# Reviewing a minibinder against a Deltaproteobacteria nucleotidyl transferase domain

The target's only cysteine lies on a helix within the binding site, which also takes in a hydrophobic strand and an acidic loop. The target is a polymerase nucleotidyl transferase domain-containing protein from a Deltaproteobacteria bacterium, and the binder is a helical minibinder of 83 residues.

Target sequence: MAEPKSEMVERRRGKVAPRDLRIAREFSASLAGHYDRSLFEVTFFGSRARGEGDEESDLDLFVALHQDDPGREVEATALRLACDLTLKHGVLVSALVADRAFLTSHEGYSLLETIEEDGIPL

Starting binder sequence: MRRKRLFKRIVRKFARQLEFRAPTSHTKKQFRRYAQKLLRIADDSDDDDDDDDVDRVLEILYELEEDFGDIADNFERLLSALR

Predicted structure:
């Protein structure tokens, strides 16, 4: 029987440096200060989320929007917040933002598959 | 040395942002070419002129500013932090 996704995420979360998880959660909370949580989902992914990162590894964040963002306002806000956290914490925080139109037209992108497989939902 | 590795990481993240923003296959090819140009600057850079490399990257960002000004502003902030 395959391992439930929630158990995989919990095991992966236990491998993550607590500071990295706190920074990732700080980003998600900051974005929720600007937009309703129902508008977006944040996923922490990449080597740090796998517990395999080091001090020079990026802290990778993916923001999936449940609506189109044609003016790219949500994206611009997310990028600014990531920049603010980079300057605050000294870790390169990288945010990739995909609105509903992007996700629909790019199903099967290898990056999106990696995020689904390795990511920790916030 | 650590600044050069951080510079390369910032450039790669910018290239990824360009890929997500590209609206057409033509635009994607142009933005990949810009990303490769940026990476060549980072790969060819010597240690003793980091400000010149940053200025060359900023010139490319300004060429893209019409479509990606908010990205350019954010990367300028990150590149300035290398100082």
């Amino acid at each position: 029987m395959a391992e439930p996704k929630s158990e995989m995420v919990e095991r992966r979360r236990g491998k993550v440096a607590p500071r990295d998880l706190r920074i990732a959660r700080e980003f998600s909370a900051s974005l929720a200060g600007h937009y309703d949580r129902s508008l977006f989902e944040v996923t922490f992914f990449g080597s740090r989320a796998r517990g395999e990162g080091d001090e020079e590894s990026d802290l990778d964040l993916f923001v999936a929007l449940h609506q189109d963002d044609p003016g790219r306002e949500v994206e611009a806000t997310a990028l600014r917040l990531a920049c603010d956290l980079t300057l605050k914490h000294g870790v390169l925080v990288s945010a990739l933002v995909a609105d509903r139109a992007f996700l629909t037209s790019h199903e099967g992108y290898s990056l999106l598959e990696t995020i689904e497989e390795d990511g920790i939902p916030l | 040395m650590r600044r050069k590795r951080l510079f390369k990481r910032i450039v790669r993240k910018f290239a990824r942002q360009l890929e997500f923003r590209a609206p057409t296959s033509h635009t994607k090819k142009q933005f990949r070419r810009y990303a490769q140009k940026l990476l060549r600057i980072a790969d060819d850079s010597d240690d003793d002129d980091d400000d010149d490399d940053v200025d060359r990257v900023l010139e490319i960002l300004y060429e893209l500013e019409e479509d990606f000004g908010d990205i350019a502003d954010n990367f300028e902030r990150l590149l300035s932090a290398l100082r």

All structures and binding effects here are computed by a model, not measured.

At the start, binder helix 1 runs from the target's acidic Glu56 and Asp58, along its Leu92 to Leu96 strand, to Phe102 and Arg72. Binder helix 4 lies against the target helix bearing Cys83. Each round makes substitutions in the current lead, the best design so far, and is judged against it.

## Round 1: E19H+R21H+N74R

Under E19H+R21H+N74R, predicted affinity moves downward, and the starting design remains the lead. Beforehand, binder Arg21 forms a salt bridge with target Glu75, binder Asn74 rests against target Leu79, and binder Glu19 has no stable partner. The variant cannot be placed reliably on the target, so its contacts cannot show which substitution is responsible.

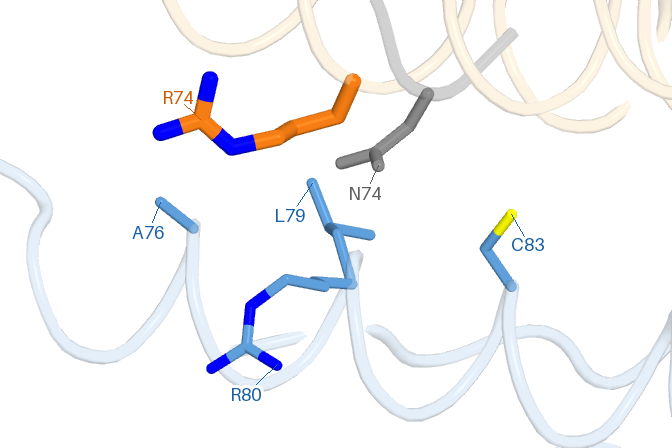
N74R is shown with the old side chain in gray, the new one in orange, and target Ala76, Leu79, Arg80 and Cys83 in blue. Dashes in these pictures mark polar contacts in a single prediction; the text goes by what most predictions agree on, which may be fewer bonds.

## Round 2: F20W

For F20W, the predicted verdict is an improved binder, which becomes the current lead. On binder helix 1, Phe20 sits among target Leu96, Phe102 and Leu111. Tryptophan keeps these neighbours, reaches Phe62 and Val97, and hydrogen-bonds to the Val97 backbone. The larger ring probably fills this hydrophobic pocket better while supplying an NH donor that phenylalanine lacks. The gain comes although binder Gln17 loses its hydrogen bond to target Ala95.

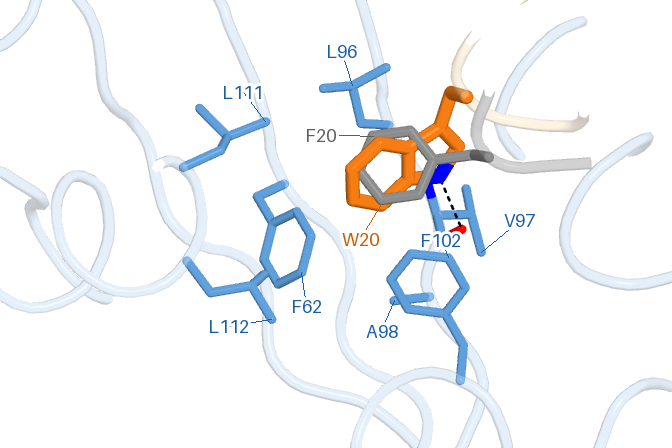
F20W is shown among target Phe62, Leu96, Val97, Phe102 and Leu111.

## Round 3: L6F+Q17D

The model estimates that L6F+Q17D leaves binding about the same, so the lead stands. On helix 1, binder Phe6 reaches target Thr86, where leucine had no lasting contact. Binder Asp17 gives up the glutamine's contact with target Leu79, and binder Arg16 loses a salt bridge to target Asp60. These effects may cancel, or each may be small.

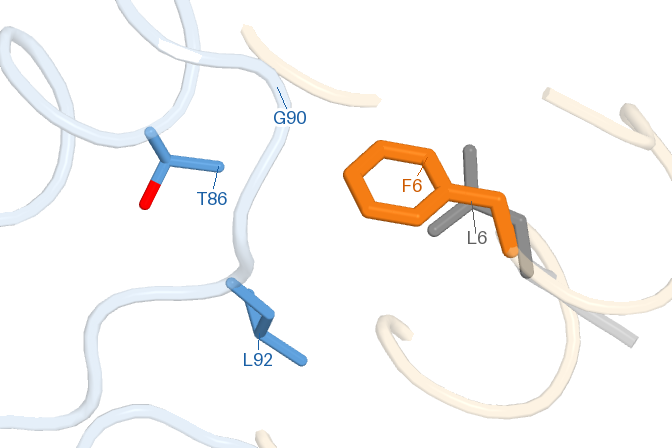
L6F is shown beside target Thr86, Gly90 and Leu92.

## Round 4: R33E

The R33E change is predicted to be neutral for binding and is not kept. Neither side chain at this position on binder helix 2 engages the target, which probably explains why a charge reversal is tolerated. Binder Arg16 loses its salt bridge to target Asp58 at no evident cost.

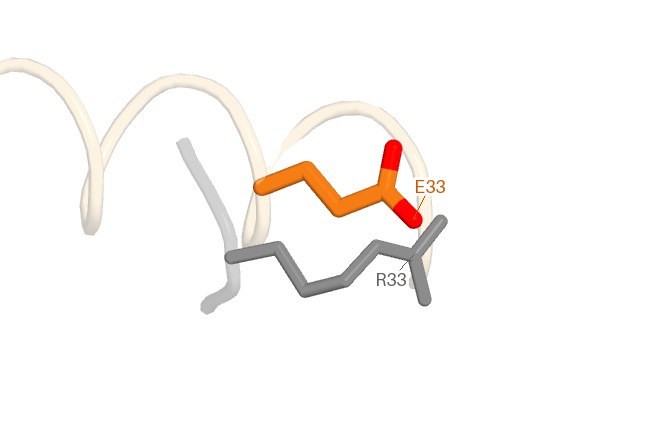
R33E is shown with no target residue near enough to draw.

## Round 5: R9K+I10V+A81G

With R9K+I10V+A81G in place, the binder is predicted to underperform the current lead, which is retained. Binder Lys9 preserves arginine's salt bridge to target Asp58 and hydrogen bond to the Glu56 backbone, but no longer packs against Glu56. The shorter binder Val10 only grazes target Leu92, and binder position 81 skims target Leu87 either way. Thinner packing or glycine's tendency to loosen a helix could explain the decline.

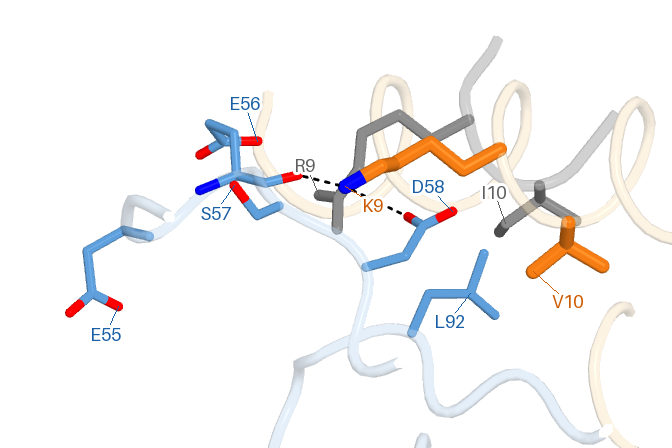
R9K+I10V is shown with target Glu56, Asp58 and Leu92.

## Round 6: L78I

Under L78I, computed affinity holds about level, and the lead keeps leucine. On binder helix 4, Leu78 covers target Cys83, Thr86 and Leu87. Isoleucine loses only Leu87, suggesting that this contact is dispensable.

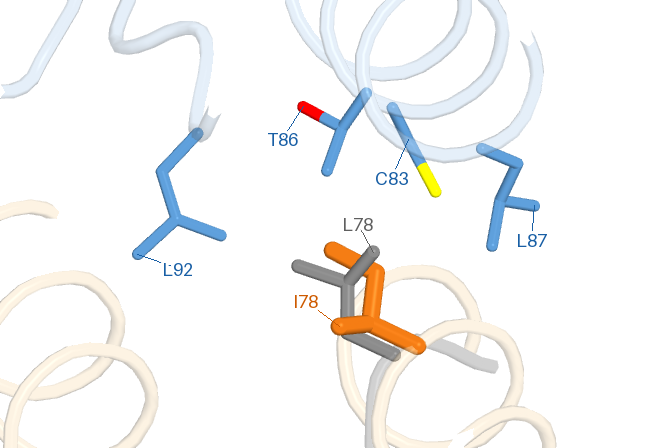
L78I is shown against target Cys83, Thr86, Leu87 and Leu92.

## Round 7: P23L+V57A+F68A

The modelled verdict on P23L+V57A+F68A is an improved binder, and all three substitutions are carried forward. Binder Pro23 has no regular partner, whereas leucine lies against target Phe102 and Tyr109. The neighbouring binder Thr24 now hydrogen-bonds to target Arg72 and meets Phe102. Replacing proline plausibly adds hydrophobic contact and settles the end of helix 1. Binder positions 57, in helix 3, and 68, in a loop, stay off the interface, but may contribute through the fold.

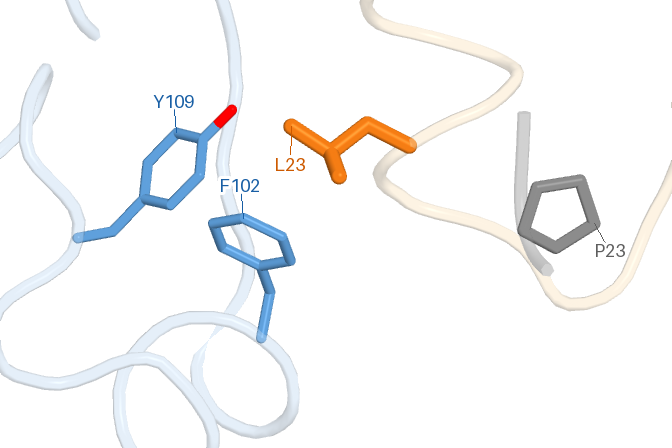
P23L is shown near target Phe102 and Tyr109, with the old binder laid onto the new pose.

## Round 8: L6F+W20Y

The model estimates that L6F+W20Y diminishes binding, and the pair is dropped. Binder Tyr20 keeps target Leu96 and Val97, including the backbone hydrogen bond, but loses Phe62, Phe102 and Leu111. Binder Phe6 meets target Leu92 as binder Ile10 leaves it. The less completely filled pocket is the likelier cause, which suggests that the hydrogen bond alone is not enough.

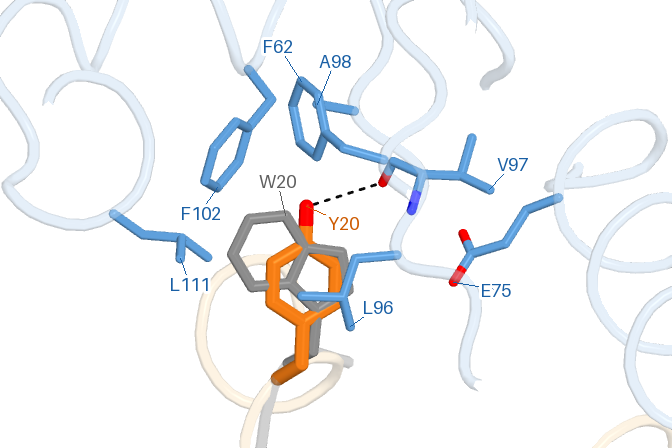
W20Y is shown among target Phe62, Leu96, Val97, Phe102 and Leu111.

## Round 9: R16A+N74E

The R16A+N74E change is neutral for predicted binding, leaving the lead as it is. Alanine removes the salt bridge from binder Arg16 to target Asp58. Binder Glu74 trades asparagine's hydrogen bond to the target's Leu79 backbone for packing against Leu79 and Arg80, while staying on Cys83. Neither original side chain appears essential, though a gain could be masking a loss.

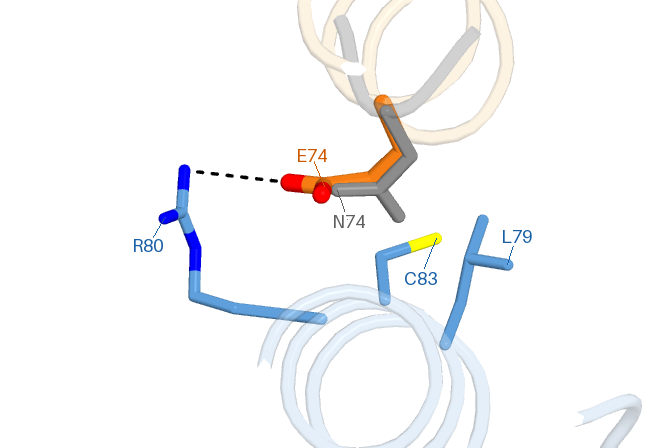
N74E is shown beside target Leu79, Arg80 and Cys83.

## Round 10: R16P

With R16P in place, the binder is predicted to fall far below the current lead, and the variant is discarded. The salt bridge to target Asp58 disappears, but it also does with alanine in round 9. The likelier problem is that proline, lacking a backbone NH, disrupts binder helix 1 about one turn before Trp20.

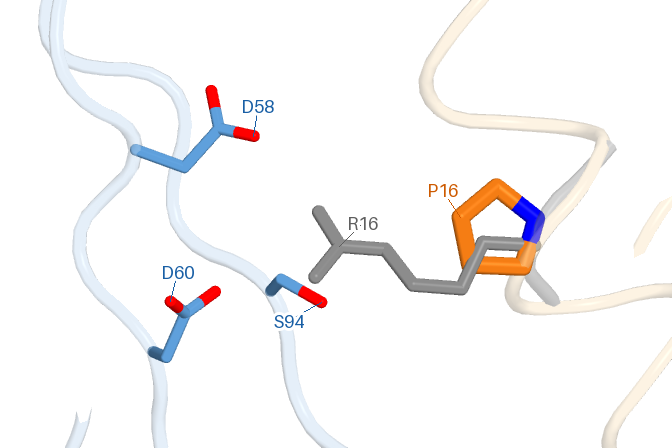
R16P is shown with target Asp58, Asp60 and Ser94.

## Round 11: W20Q+T24I

Under W20Q+T24I, predicted affinity drops steeply, so neither substitution is kept. Of the tryptophan's target partners, binder Gln20 retains only Leu96. Binder Ile24 loses threonine's hydrogen bonds to target Arg72 and merely brushes Val97 and Phe102. A polar group now faces the hydrophobic pocket and a hydrocarbon replaces a hydroxyl, and both may contribute.

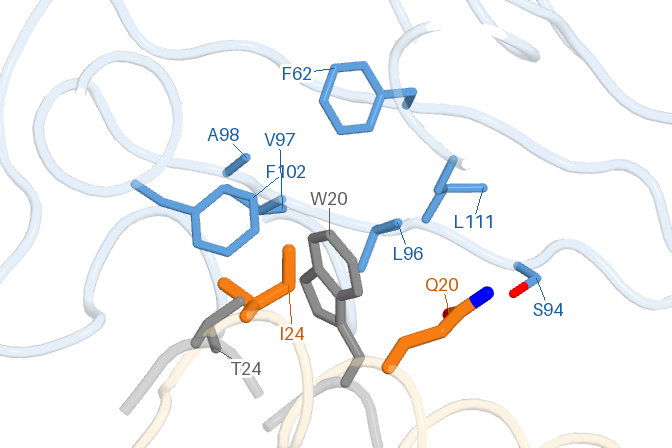
W20Q+T24I is shown with target Phe62, Leu96, Val97, Phe102 and Leu111.

## Round 12: R21K

For R21K, the computed verdict is an impaired binder, and arginine stays. Binder Lys21 keeps the salt bridge to target Glu75 and remains near the positive Arg72, but no longer packs against it. Arginine's flat guanidinium group may offset that repulsion through close contact in a way lysine cannot. Binder Asp70 also ends up near the like-charged target Glu75.

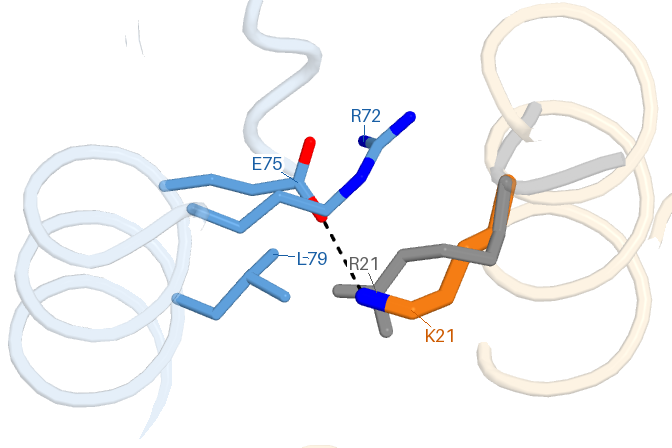
R21K is shown with target Arg72, Glu75 and Leu79.

## Round 13: L6A+R9A+R21E

The model estimates that L6A+R9A+R21E does not appreciably change binding, and the lead stands. Binder position 6 has no steady partner before or after. Binder Ala9 loses arginine's polar bonds to target Glu56 and Asp58 and scarcely reaches Leu92. Binder Glu21 reverses the earlier charge pairing, bridging to target Arg72 while sitting near the like-charged Glu75. The new bridge may compensate for losing binder Arg9, or Arg9 may matter less than its contacts suggest.

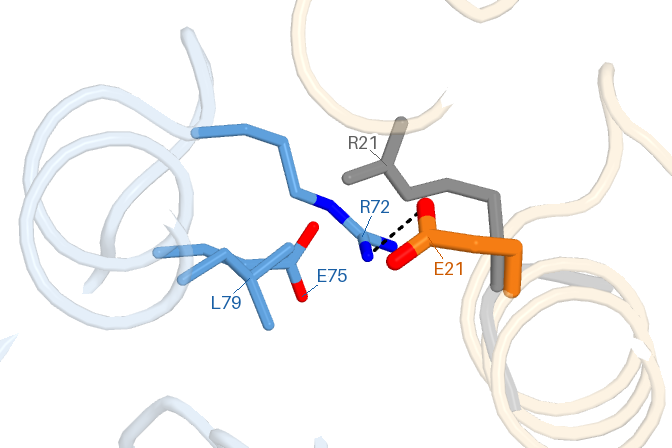
R21E is shown with target Arg72, Glu75 and Leu79.

## Round 14: R21F

The R21F change hurts predicted binding and is set aside. Binder Phe21 lies against target Arg72 and Glu75 but can form a salt bridge with neither, and binder Thr24 loses its backbone hydrogen bond to Arg72. A nonpolar ring seems poorly suited to this charged patch, although the lysine result shows that charge alone does not suffice.

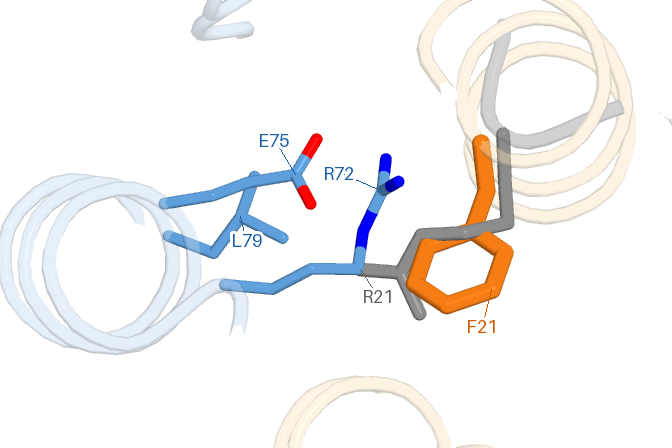
R21F is shown with target Arg72, Glu75 and Leu79.

## Round 15: T24S+V54I

With T24S+V54I in place, the binder is predicted to outperform the current lead and replaces it. Binder Ser24 keeps threonine's hydrogen bonds to target Arg72 and its contact with Phe102. Position 54, on binder helix 3, stays off the interface. The contacts do not explain the gain, which could come from an easier fit for serine or better packing within the binder.

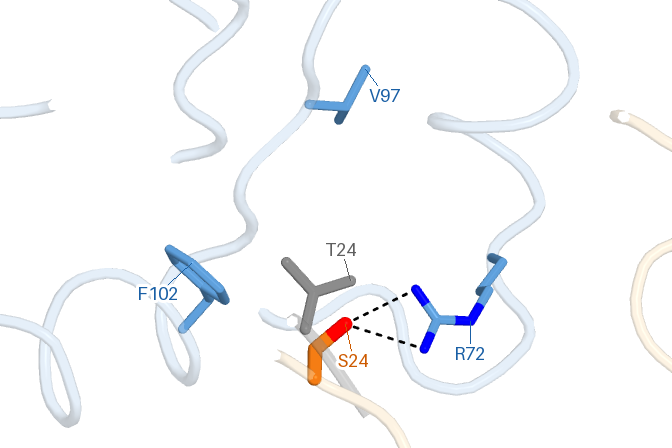
T24S is shown beside target Arg72, Val97 and Phe102.

## Round 16: R33E+N74A+L78I

Under R33E+N74A+L78I, modelled affinity moves downward, and the lead is unchanged. Binder Ala74 loses the hydrogen bond to the target's Leu79 backbone and has only glancing contact with Leu79 and Cys83. Binder Ile78 again loses target Leu87, and binder Glu33 has no partner. R33E and L78I are each neutral on an earlier lead, so suspicion falls on N74A, though it is not tested alone.

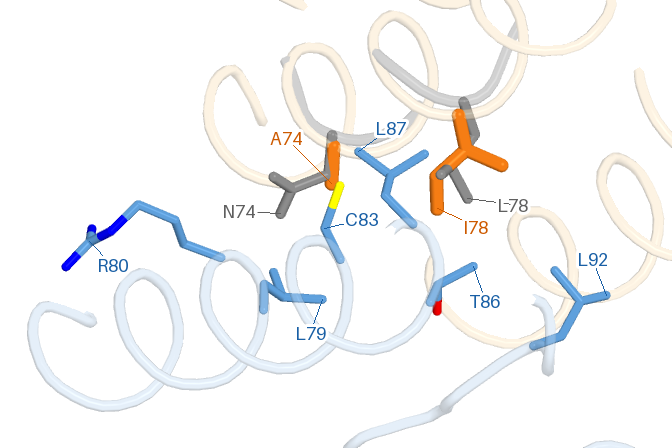
N74A+L78I is shown along target Leu79, Cys83, Thr86 and Leu87.

## Round 17: L78V

The predicted verdict on L78V is an impaired binder, so leucine stays. Binder Val78 holds target Cys83 but loses both Thr86 and Leu87. Nearby, binder Asn74 loses its hydrogen bond and binder Arg77 comes away from target Cys83. Since isoleucine keeps target Thr86 and is tolerated alone, valine is probably too small to span this patch.

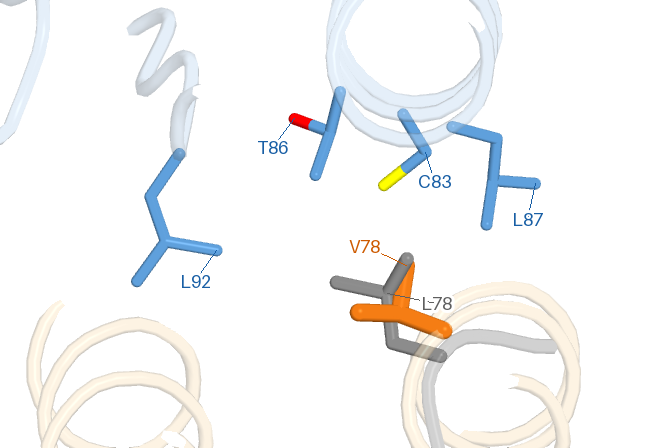
L78V is shown against target Cys83, Thr86, Leu87 and Leu92.

## Round 18: S25A

The model estimates that S25A diminishes binding, and it is not adopted. Binder Ser25, in the loop after helix 1, has only marginal contact with target Arg72, and alanine has none that lasts. Yet binder Ser24 loses its backbone hydrogen bond to Arg72, and binder Arg16 its salt bridge to target Asp60. The serine may act indirectly, by shaping the end of the helix.

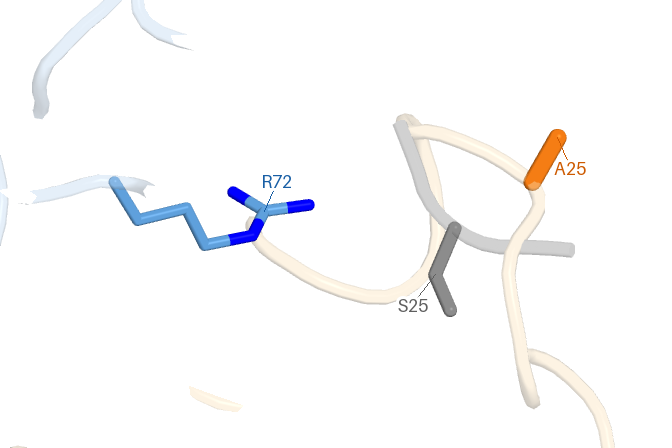
S25A is shown near target Arg72.

## Round 19: S24T+N74A

The S24T+N74A change is predicted to hurt binding, and the lead is retained. Binder Thr24 makes the same contacts as serine, but binder Leu23 slips off target Phe102. Binder Ala74 rests against target Leu79 and Cys83 without asparagine's hydrogen bond. The result agrees with rounds 15 and 16, and either substitution could be responsible.

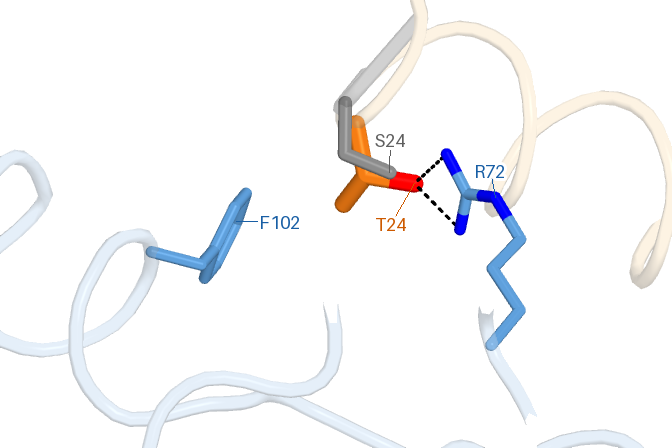
S24T is shown beside target Arg72 and Phe102.

## The resulting design

The best design is the round 15 lead, which carries F20W+P23L+T24S+V54I+V57A+F68A. It is predicted to bind far better than the start, with a confidently modelled interface.

Final binder sequence: MRRKRLFKRIVRKFARQLEWRALSSHTKKQFRRYAQKLLRIADDSDDDDDDDDIDRALEILYELEEDAGDIADNFERLLSALR

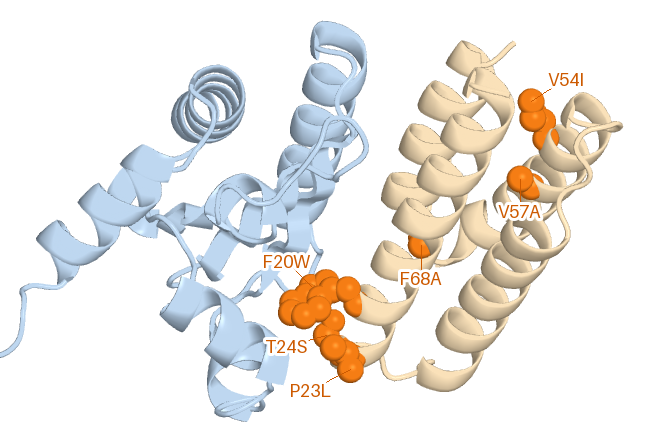
The whole final complex is shown with the target in pale blue, the binder in pale orange, and side chains that differ from the start as orange spheres.

## What this target wants from a binder

The predictions most clearly favor tryptophan at binder position 20, filling the target pocket of Phe62, Leu96, Phe102 and Leu111 and hydrogen-bonding to the Val97 backbone. They also favor leucine at 23 against target Phe102 and Tyr109, and serine at 24 beside target Arg72, though both arrive with other substitutions. Serine is preferred to alanine at binder position 25. At 21, arginine suits the target's Arg72 and Glu75, while glutamate is tolerated in one combination.

On binder helix 4, the predictions favor leucine or isoleucine at 78, spanning target Cys83 and Thr86. Position 74 appears to suit asparagine, or possibly glutamate. Binder Arg5, Arg9 and Arg16 pair with the target's acidic residues, but the latter two can each become alanine in combinations with no net predicted loss.

The predictions argue against proline in the middle of binder helix 1, smaller side chains at 20, lysine or phenylalanine at 21, valine at 78 and, less certainly, alanine at 74.